Mutations of a nanobody against a helix-turn-helix domain-containing protein

The target is a helix-turn-helix domain-containing protein from Enterobacteriaceae: MDNQLKIKISNHMTQMSIGEHFGISSQAVGKWLRKGVIPPRRILPLCEILEWKVTPHEIDPAAYRRNRSAVWLIWKMAIYV

The starting nanobody, numbered sequentially, is the first reference: EVQLVESGGGLVQPGGSLRLSCAASGYTFRFPVMGWYRQAPGKGREFVAAISIDGSTKYADSVKGRFTISRDNSKNTVYLQMNSLRAEDTAVYYCAALGVRYGPTFYWGQGTQVTVSS

In silico complex, binder last:
């Protein structure tokens, strides 16, 4: 994960606080950020606890194209019946 | 406990306007998506409009140009401005929200009645 993104995340929440939200150690969160490999089921929840100041595209651009958090989620809501 | 509470429904003449509001409580973080569905008598629930936290919107074709969805990003509140109302807009309107903190979860309000009748 690039240093600008790590700084952006740290400005919103400590790795310890993130770990408390997911029930994992701060060291496990640190590993996510160093390797840039966040478990797929954690990406959207992480963005939510960061109050969407960090986008899914910033975390995993291969899985989420630019502006995709809004479009993907709106599509999900639009087809929900 | 997450609760969504709609308000602003009522009786209005064709061509009139109403503004619906929905306030969510009991959710710590801002919802990535909030929106509106409606259900007319004898029909299934249908999508009306949705808005994301980044301001992106989607509308059902039947309401485009007449309805405007908006939200207050400082709190979990969503609005639906309904203009040029028609009899076929008569329905119970439901607020909906998608949260993702606990996996993708839809939350529903109790509904507010909108009746368009001369």
């Amino acid at each position: 994960m690039d240093n600008q993104l790590k700084i952006k995340i740290s400005n919103h929440m400590t790795q310890m606080s993130i770990g408390e939200h997911f029930g994992i150690s701060s060291q496990a969160v640190g590993k996510w950020l160093r390797k840039g490999v966040i478990p797929p089921r954690r990406i959207l929840p992480l963005c939510e606890i960061l109050e969407w100041k960090v986008t899914p595209h910033e975390i995993d651009p291969a899985a989420y194209r630019r502006n995709r958090s809004a479009v993907w989620l709106i599509w999900k809501m639009a087809i929900y019946v | 406990e997450v609760q969504l509470v709609e308000s602003g429904g009522g009786l209005v003449q064709p061509g009139g306007s109403l503004r619906l509001s929905c306030a969510a409580s009991g959710y710590t973080f801002r919802f990535p998506v909030m929106g509106w569905y409606r259900q007319a008598p004898g029909k299934g629930r249908e999508f009306v409009a949705a808005i994301s936290i980044d301001g992106s919107t989607k509308y059902a074709d039947s309401v485009k140009g007449r309805f405007t969805i908006s939200r207050d990003n400082s709190k979990n509140t969503v609005y639906l401005q309904m203009n040029s109302l028609r009899a076929e807009d008569t329905a119970v309107y439901y607020c909906a929200a998608l949260g993702v903190r606990y996996g993708p979860t839809f939350y529903w309000g109790q509904g507010t009645q909108v009746t368009v009748s001369s």

No experimental data stand behind these structures and binding outcomes; all are predictions.

According to the prediction, the P32T/A50G mutant binds the target worse than the reference. Binder P32 in CDR1 rests against target W52, while A50 in CDR2 has no stable contact. The mutant cannot be placed reliably, so either lost packing or a loosened backbone could be responsible. Neither mutation is kept.

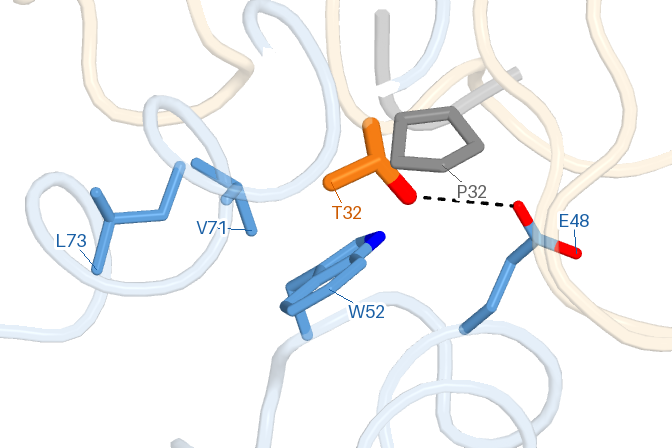
P32T beside target E48, W52, V71 and L73, with old side chains gray, new ones orange and target residues blue. The close-ups each come from a single predicted structure, whose polar contacts are dashed; the text goes by what most predictions agree on, which may be fewer bonds.

For A96L/R101Y, both in CDR3, predicted binding goes up. Binder L96 reaches target M77, where alanine had no lasting contact. Y101 retains the arginine's hydrogen bonds to target H21 and E48 and adds packing against I49. Binder Y37 and K58 also meet target V81 and W75, respectively. Added nonpolar contact plausibly explains the gain, and this mutant becomes the reference.

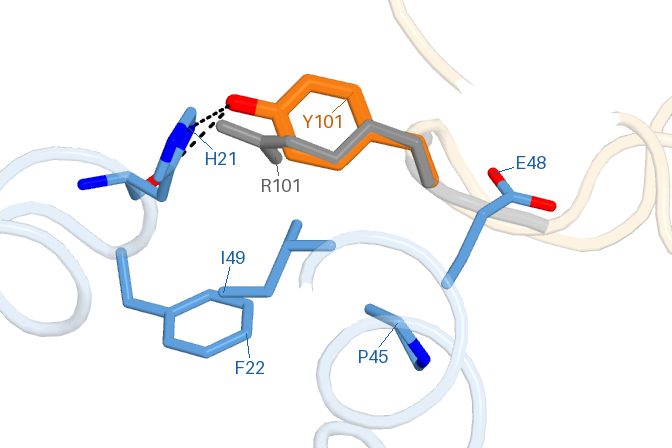
R101Y with target H21, F22, P45, E48 and I49.

With Y27E/F106L, predicted affinity falls sharply. Binder Y27 in CDR1 hydrogen-bonds to and lies against target E48, and F106 in CDR3 covers target K76, M77 and Y80. No dependable pose emerges. Glutamate may repel E48, and leucine offers less surface than phenylalanine. The reference stands.

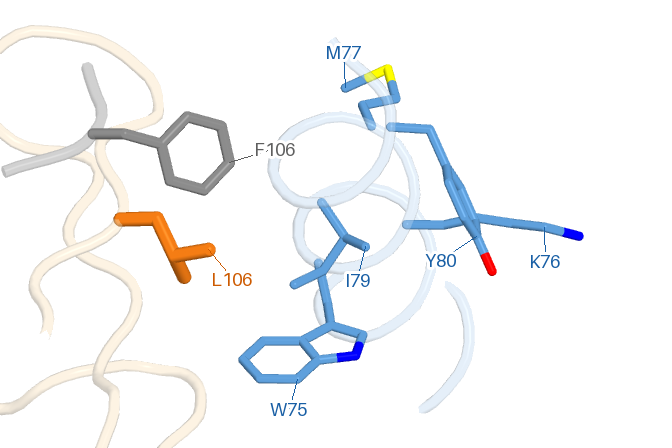
F106L with target W75, K76, M77, I79 and Y80.

The binder with V33I/I53G/F106M is expected to bind much less avidly than the reference. Binder V33 in CDR1 contacts target L73, I74 and M77, and I53 in CDR2 contacts target W52. The mutant alters both sites and again removes the F106 ring. Its placement is uncertain, the effects cannot be separated, and it is dropped.

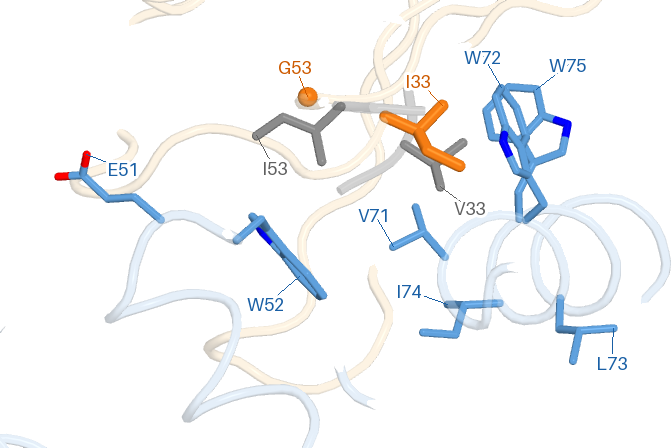
V33I and I53G near target W52, V71, L73 and I74.

The Y27F/S52R/Y101M complex is modelled as far weaker than the reference, with no convincing arrangement. The mutations remove the hydroxyl of binder Y27 beside target E48 and the ring of Y101 beside target H21 and I49. They also put a long, charged side chain in CDR2 where binder S52 fits against target A70 and I74. Any could contribute, and none is kept.

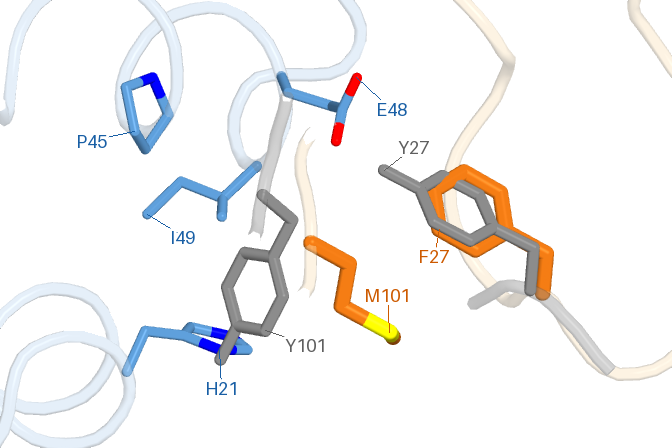
Y101M and Y27F, overlaid on the earlier design's pose, with target H21, P45, E48 and I49.

The prediction has I51L/S56G binding about as well as the reference, which is retained. Both CDR2 positions only graze the target around I74, before and after. Binder D54 gains hydrogen bonds to target S69 and A70, while binder R30 and Y101 lose hydrogen bonds elsewhere, so the changes may offset one another.

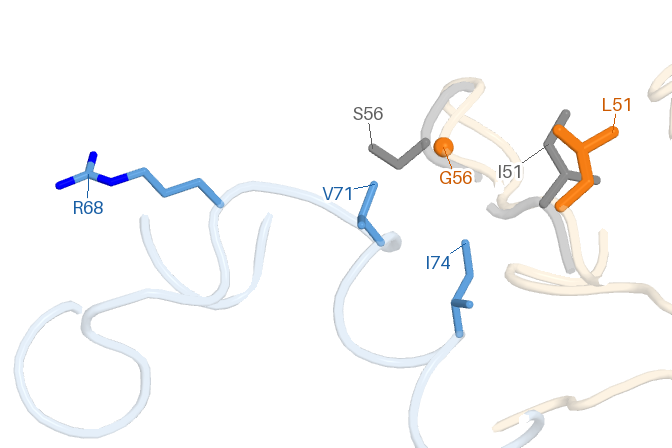
S56G and I51L with target R68, V71 and I74.

For P32A/I53F/S56G, computed binding improves, and the mutant becomes the reference. Binder A32 keeps target W52 and exchanges L73 for V71. F53 extends from target W52 to R68 and V71, a surface that seems to suit a broad ring, while G56 remains peripheral. The pose shifts, bringing binder V33 onto target V71 and W72 and moving binder Y37 from target V81 to W75. The credit belongs to the set.

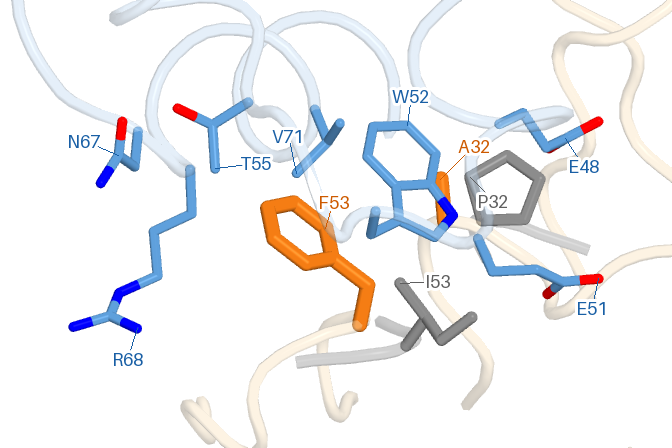
I53F and P32A near target W52, N67, R68 and V71.

With Y102F/T105R, affinity is predicted to stay about level. Neither CDR3 position holds a persistent target contact before or after, which probably explains why a lost hydroxyl and an added charge matter little. The reference is unchanged.

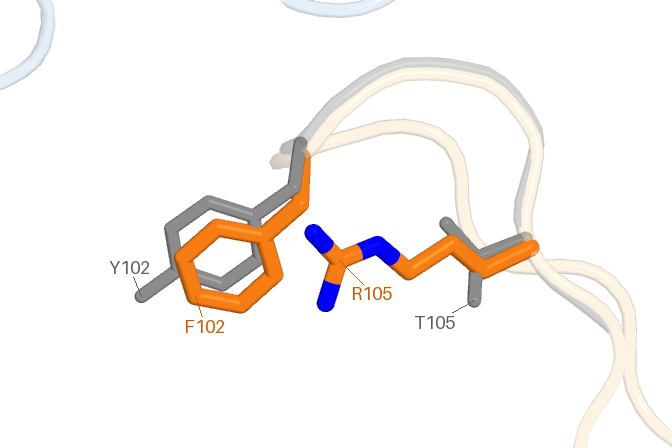
Y102F and T105R, with no target residue close enough to draw.

The binder with F53V/Y101R is expected to bind less avidly than the reference and is set aside. Binder V53 keeps target W52 but no longer reaches R68 or V71. R101 still hydrogen-bonds to target H21 and E48 but loses I49. A new salt bridge from binder R30 to target E51 apparently fails to compensate for the missing aromatic packing.

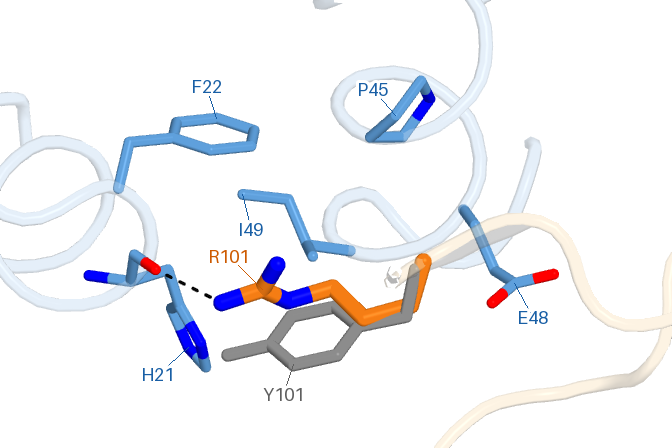
Y101R with target H21, F22, P45, E48 and I49.

The F31V/G35A complex is computed to be much weaker than the reference, and both CDR1 mutations are discarded. Binder residue 31 only brushes target E48 and W52 in either form, and A35 loses the glycine's faint contact with target W75. These direct contacts explain little. However, binder Y37 and L96 both lose target W75, and Y37 also loses A78, suggesting that neighboring packing is disturbed.

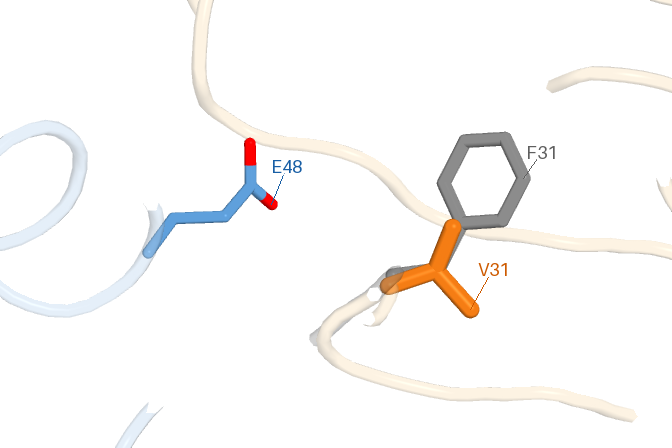
F31V beside target E48.

According to the prediction, I51L/F53Y binds better than the reference and replaces it. Binder residue 51 stays marginal to target W72. Y53 keeps target W52 and V71, trades R68 for P56 and N67, and hydrogen-bonds to the N67 backbone. The hydroxyl is the likelier source of the gain, since I51L changes no contact and earlier belonged to a neutral mutant, though F53Y is not tested alone.

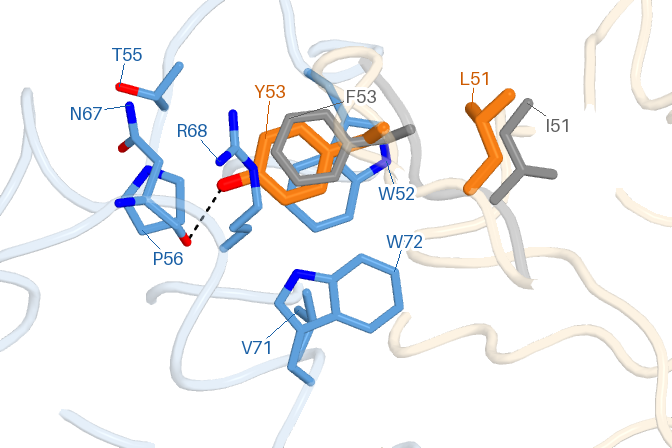
F53Y and I51L near target W52, P56, N67, V71 and W72.

For Y53S/A97E, predicted binding drops steeply and no reliable pose remains. Serine is probably too short to span target W52, P56, N67 and V71 as binder Y53 does. Glutamate places a charge in CDR3 where binder A97 skims target W75, which may also be costly. The reference stands.

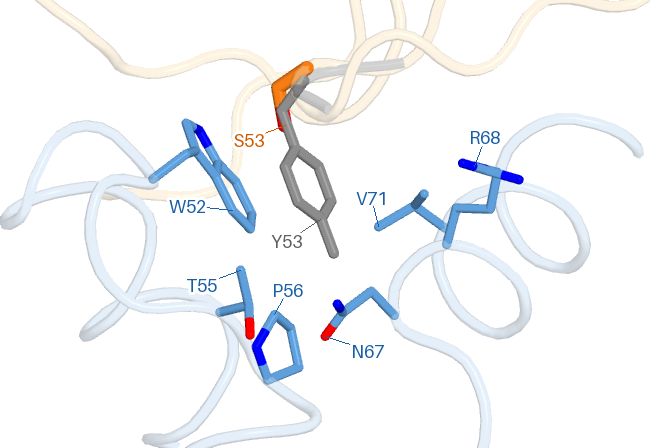
Y53S, overlaid on the earlier design's pose, near target W52, P56, N67 and V71.

With V33E/L98V/G99A, modelled affinity decreases greatly, and the mutant is dropped. Binder V33 sits against target V71, W72 and W75, an unpromising place for a carboxylate. In CDR3, valine shortens L98, which contacts target I74 and W75, and alanine may restrict the backbone at G99, near target E48. Without a trustworthy pose, these explanations remain tentative.

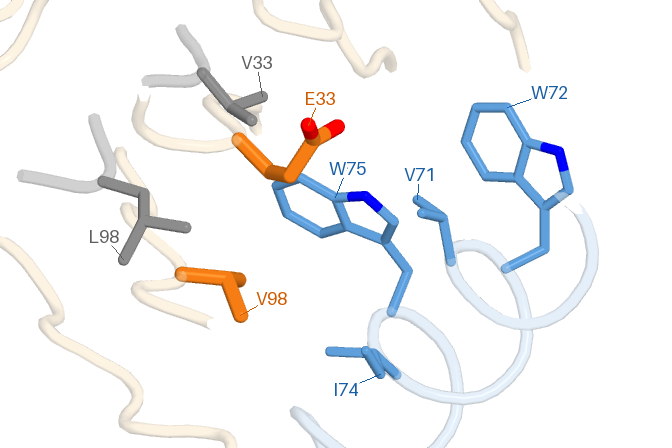
V33E and L98V with target V71, W72, I74 and W75.

The binder with D54Y/L96F is expected to bind far less avidly than the reference, which is retained. Y54 in CDR2 still touches target R68 but cannot form the aspartate's salt bridge. F96 loses the leucine's contact with target W75, as do binder Y37 and A50, although K58 gains one. Both charge pairing and nonpolar fit appear to suffer.

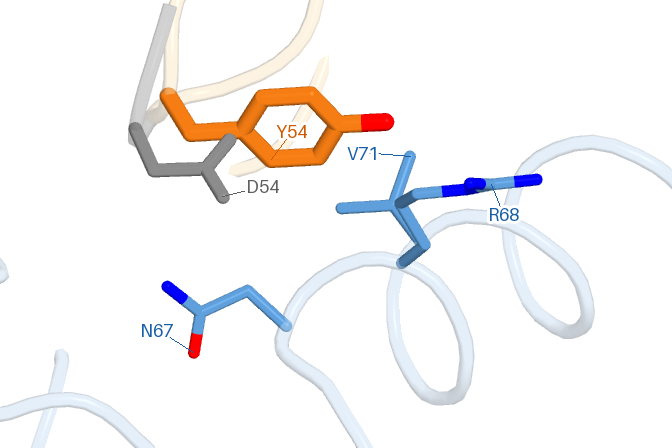
D54Y with target N67, R68 and V71.

The Y27F/Y53F complex is predicted to be much looser than the reference and is not kept. Only hydroxyls are removed, at binder residues that hydrogen-bond to target E48 and the N67 backbone, yet the pose becomes uncertain. Because an earlier reference accommodated F53, suspicion falls mainly on Y27F.

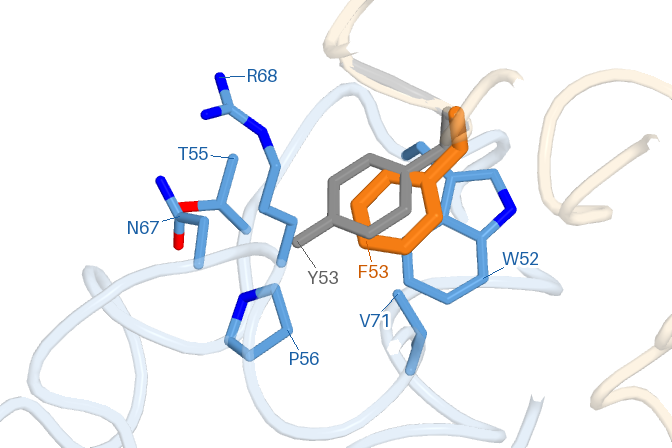
Y53F, overlaid on the earlier design's pose, near target W52, P56, N67 and V71.

The prediction has S52F/G56L/L96W binding far worse than the reference, so it too is discarded. Binder F52 spreads from target W72 to V71 and W75, L56 settles against target R68, and W96 keeps target W75. Meanwhile binder V33 loses V71, W72 and W75, suggesting that the added bulk displaces existing packing.

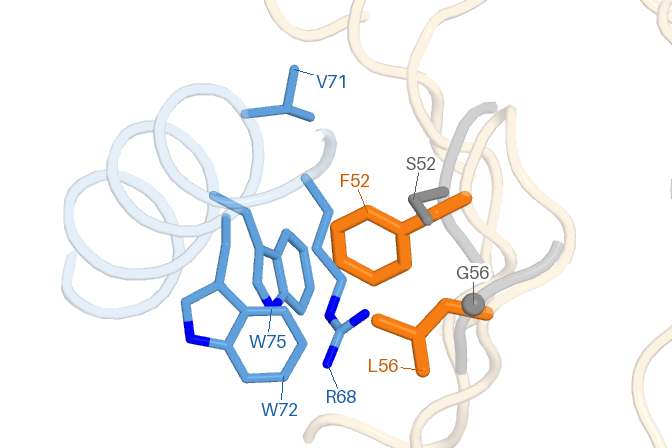
S52F and G56L with target R68, V71, W72 and W75.

The best design carries P32A/I51L/I53Y/S56G/A96L/R101Y and is predicted to bind far better than the start, with a confidently modelled interface: EVQLVESGGGLVQPGGSLRLSCAASGYTFRFAVMGWYRQAPGKGREFVAALSYDGGTKYADSVKGRFTISRDNSKNTVYLQMNSLRAEDTAVYYCLALGVYYGPTFYWGQGTQVTVSS

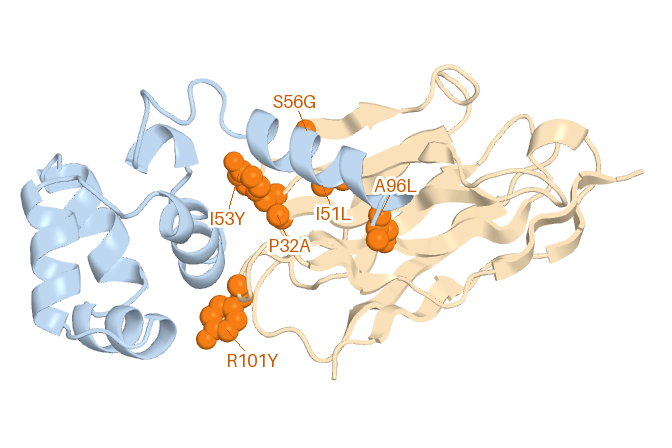
The final complex, target pale blue and binder pale orange, with side chains that differ from the start as orange spheres.

The predictions favor a largely nonpolar interface with a few well-placed polar groups. Around target H21, E48 and I49, they favor tyrosines at binder positions 27 and 101, combining packing with hydrogen bonds, supported by F29 and V100. Target W52 and V71 suit a small residue at binder position 32 and a ring at 53, preferably tyrosine, which also bonds to the N67 backbone. Target R68 pairs with an aspartate at binder position 54. The helical surface from target V71 to A78, especially W75, suits binder V33, L96 and L98 together with the aromatic Y37, F47 and F106.

Binder positions 102 and 105 appear tolerant. The predictions argue against removing the Y27 hydroxyl, replacing the rings at 53, 101 or 106 with non-aromatic side chains, putting acidic residues near target W75, and adding bulk at binder positions 35 and 52 or going beyond leucine at 96. These preferences are inferred from combined mutations, so each individual effect remains uncertain.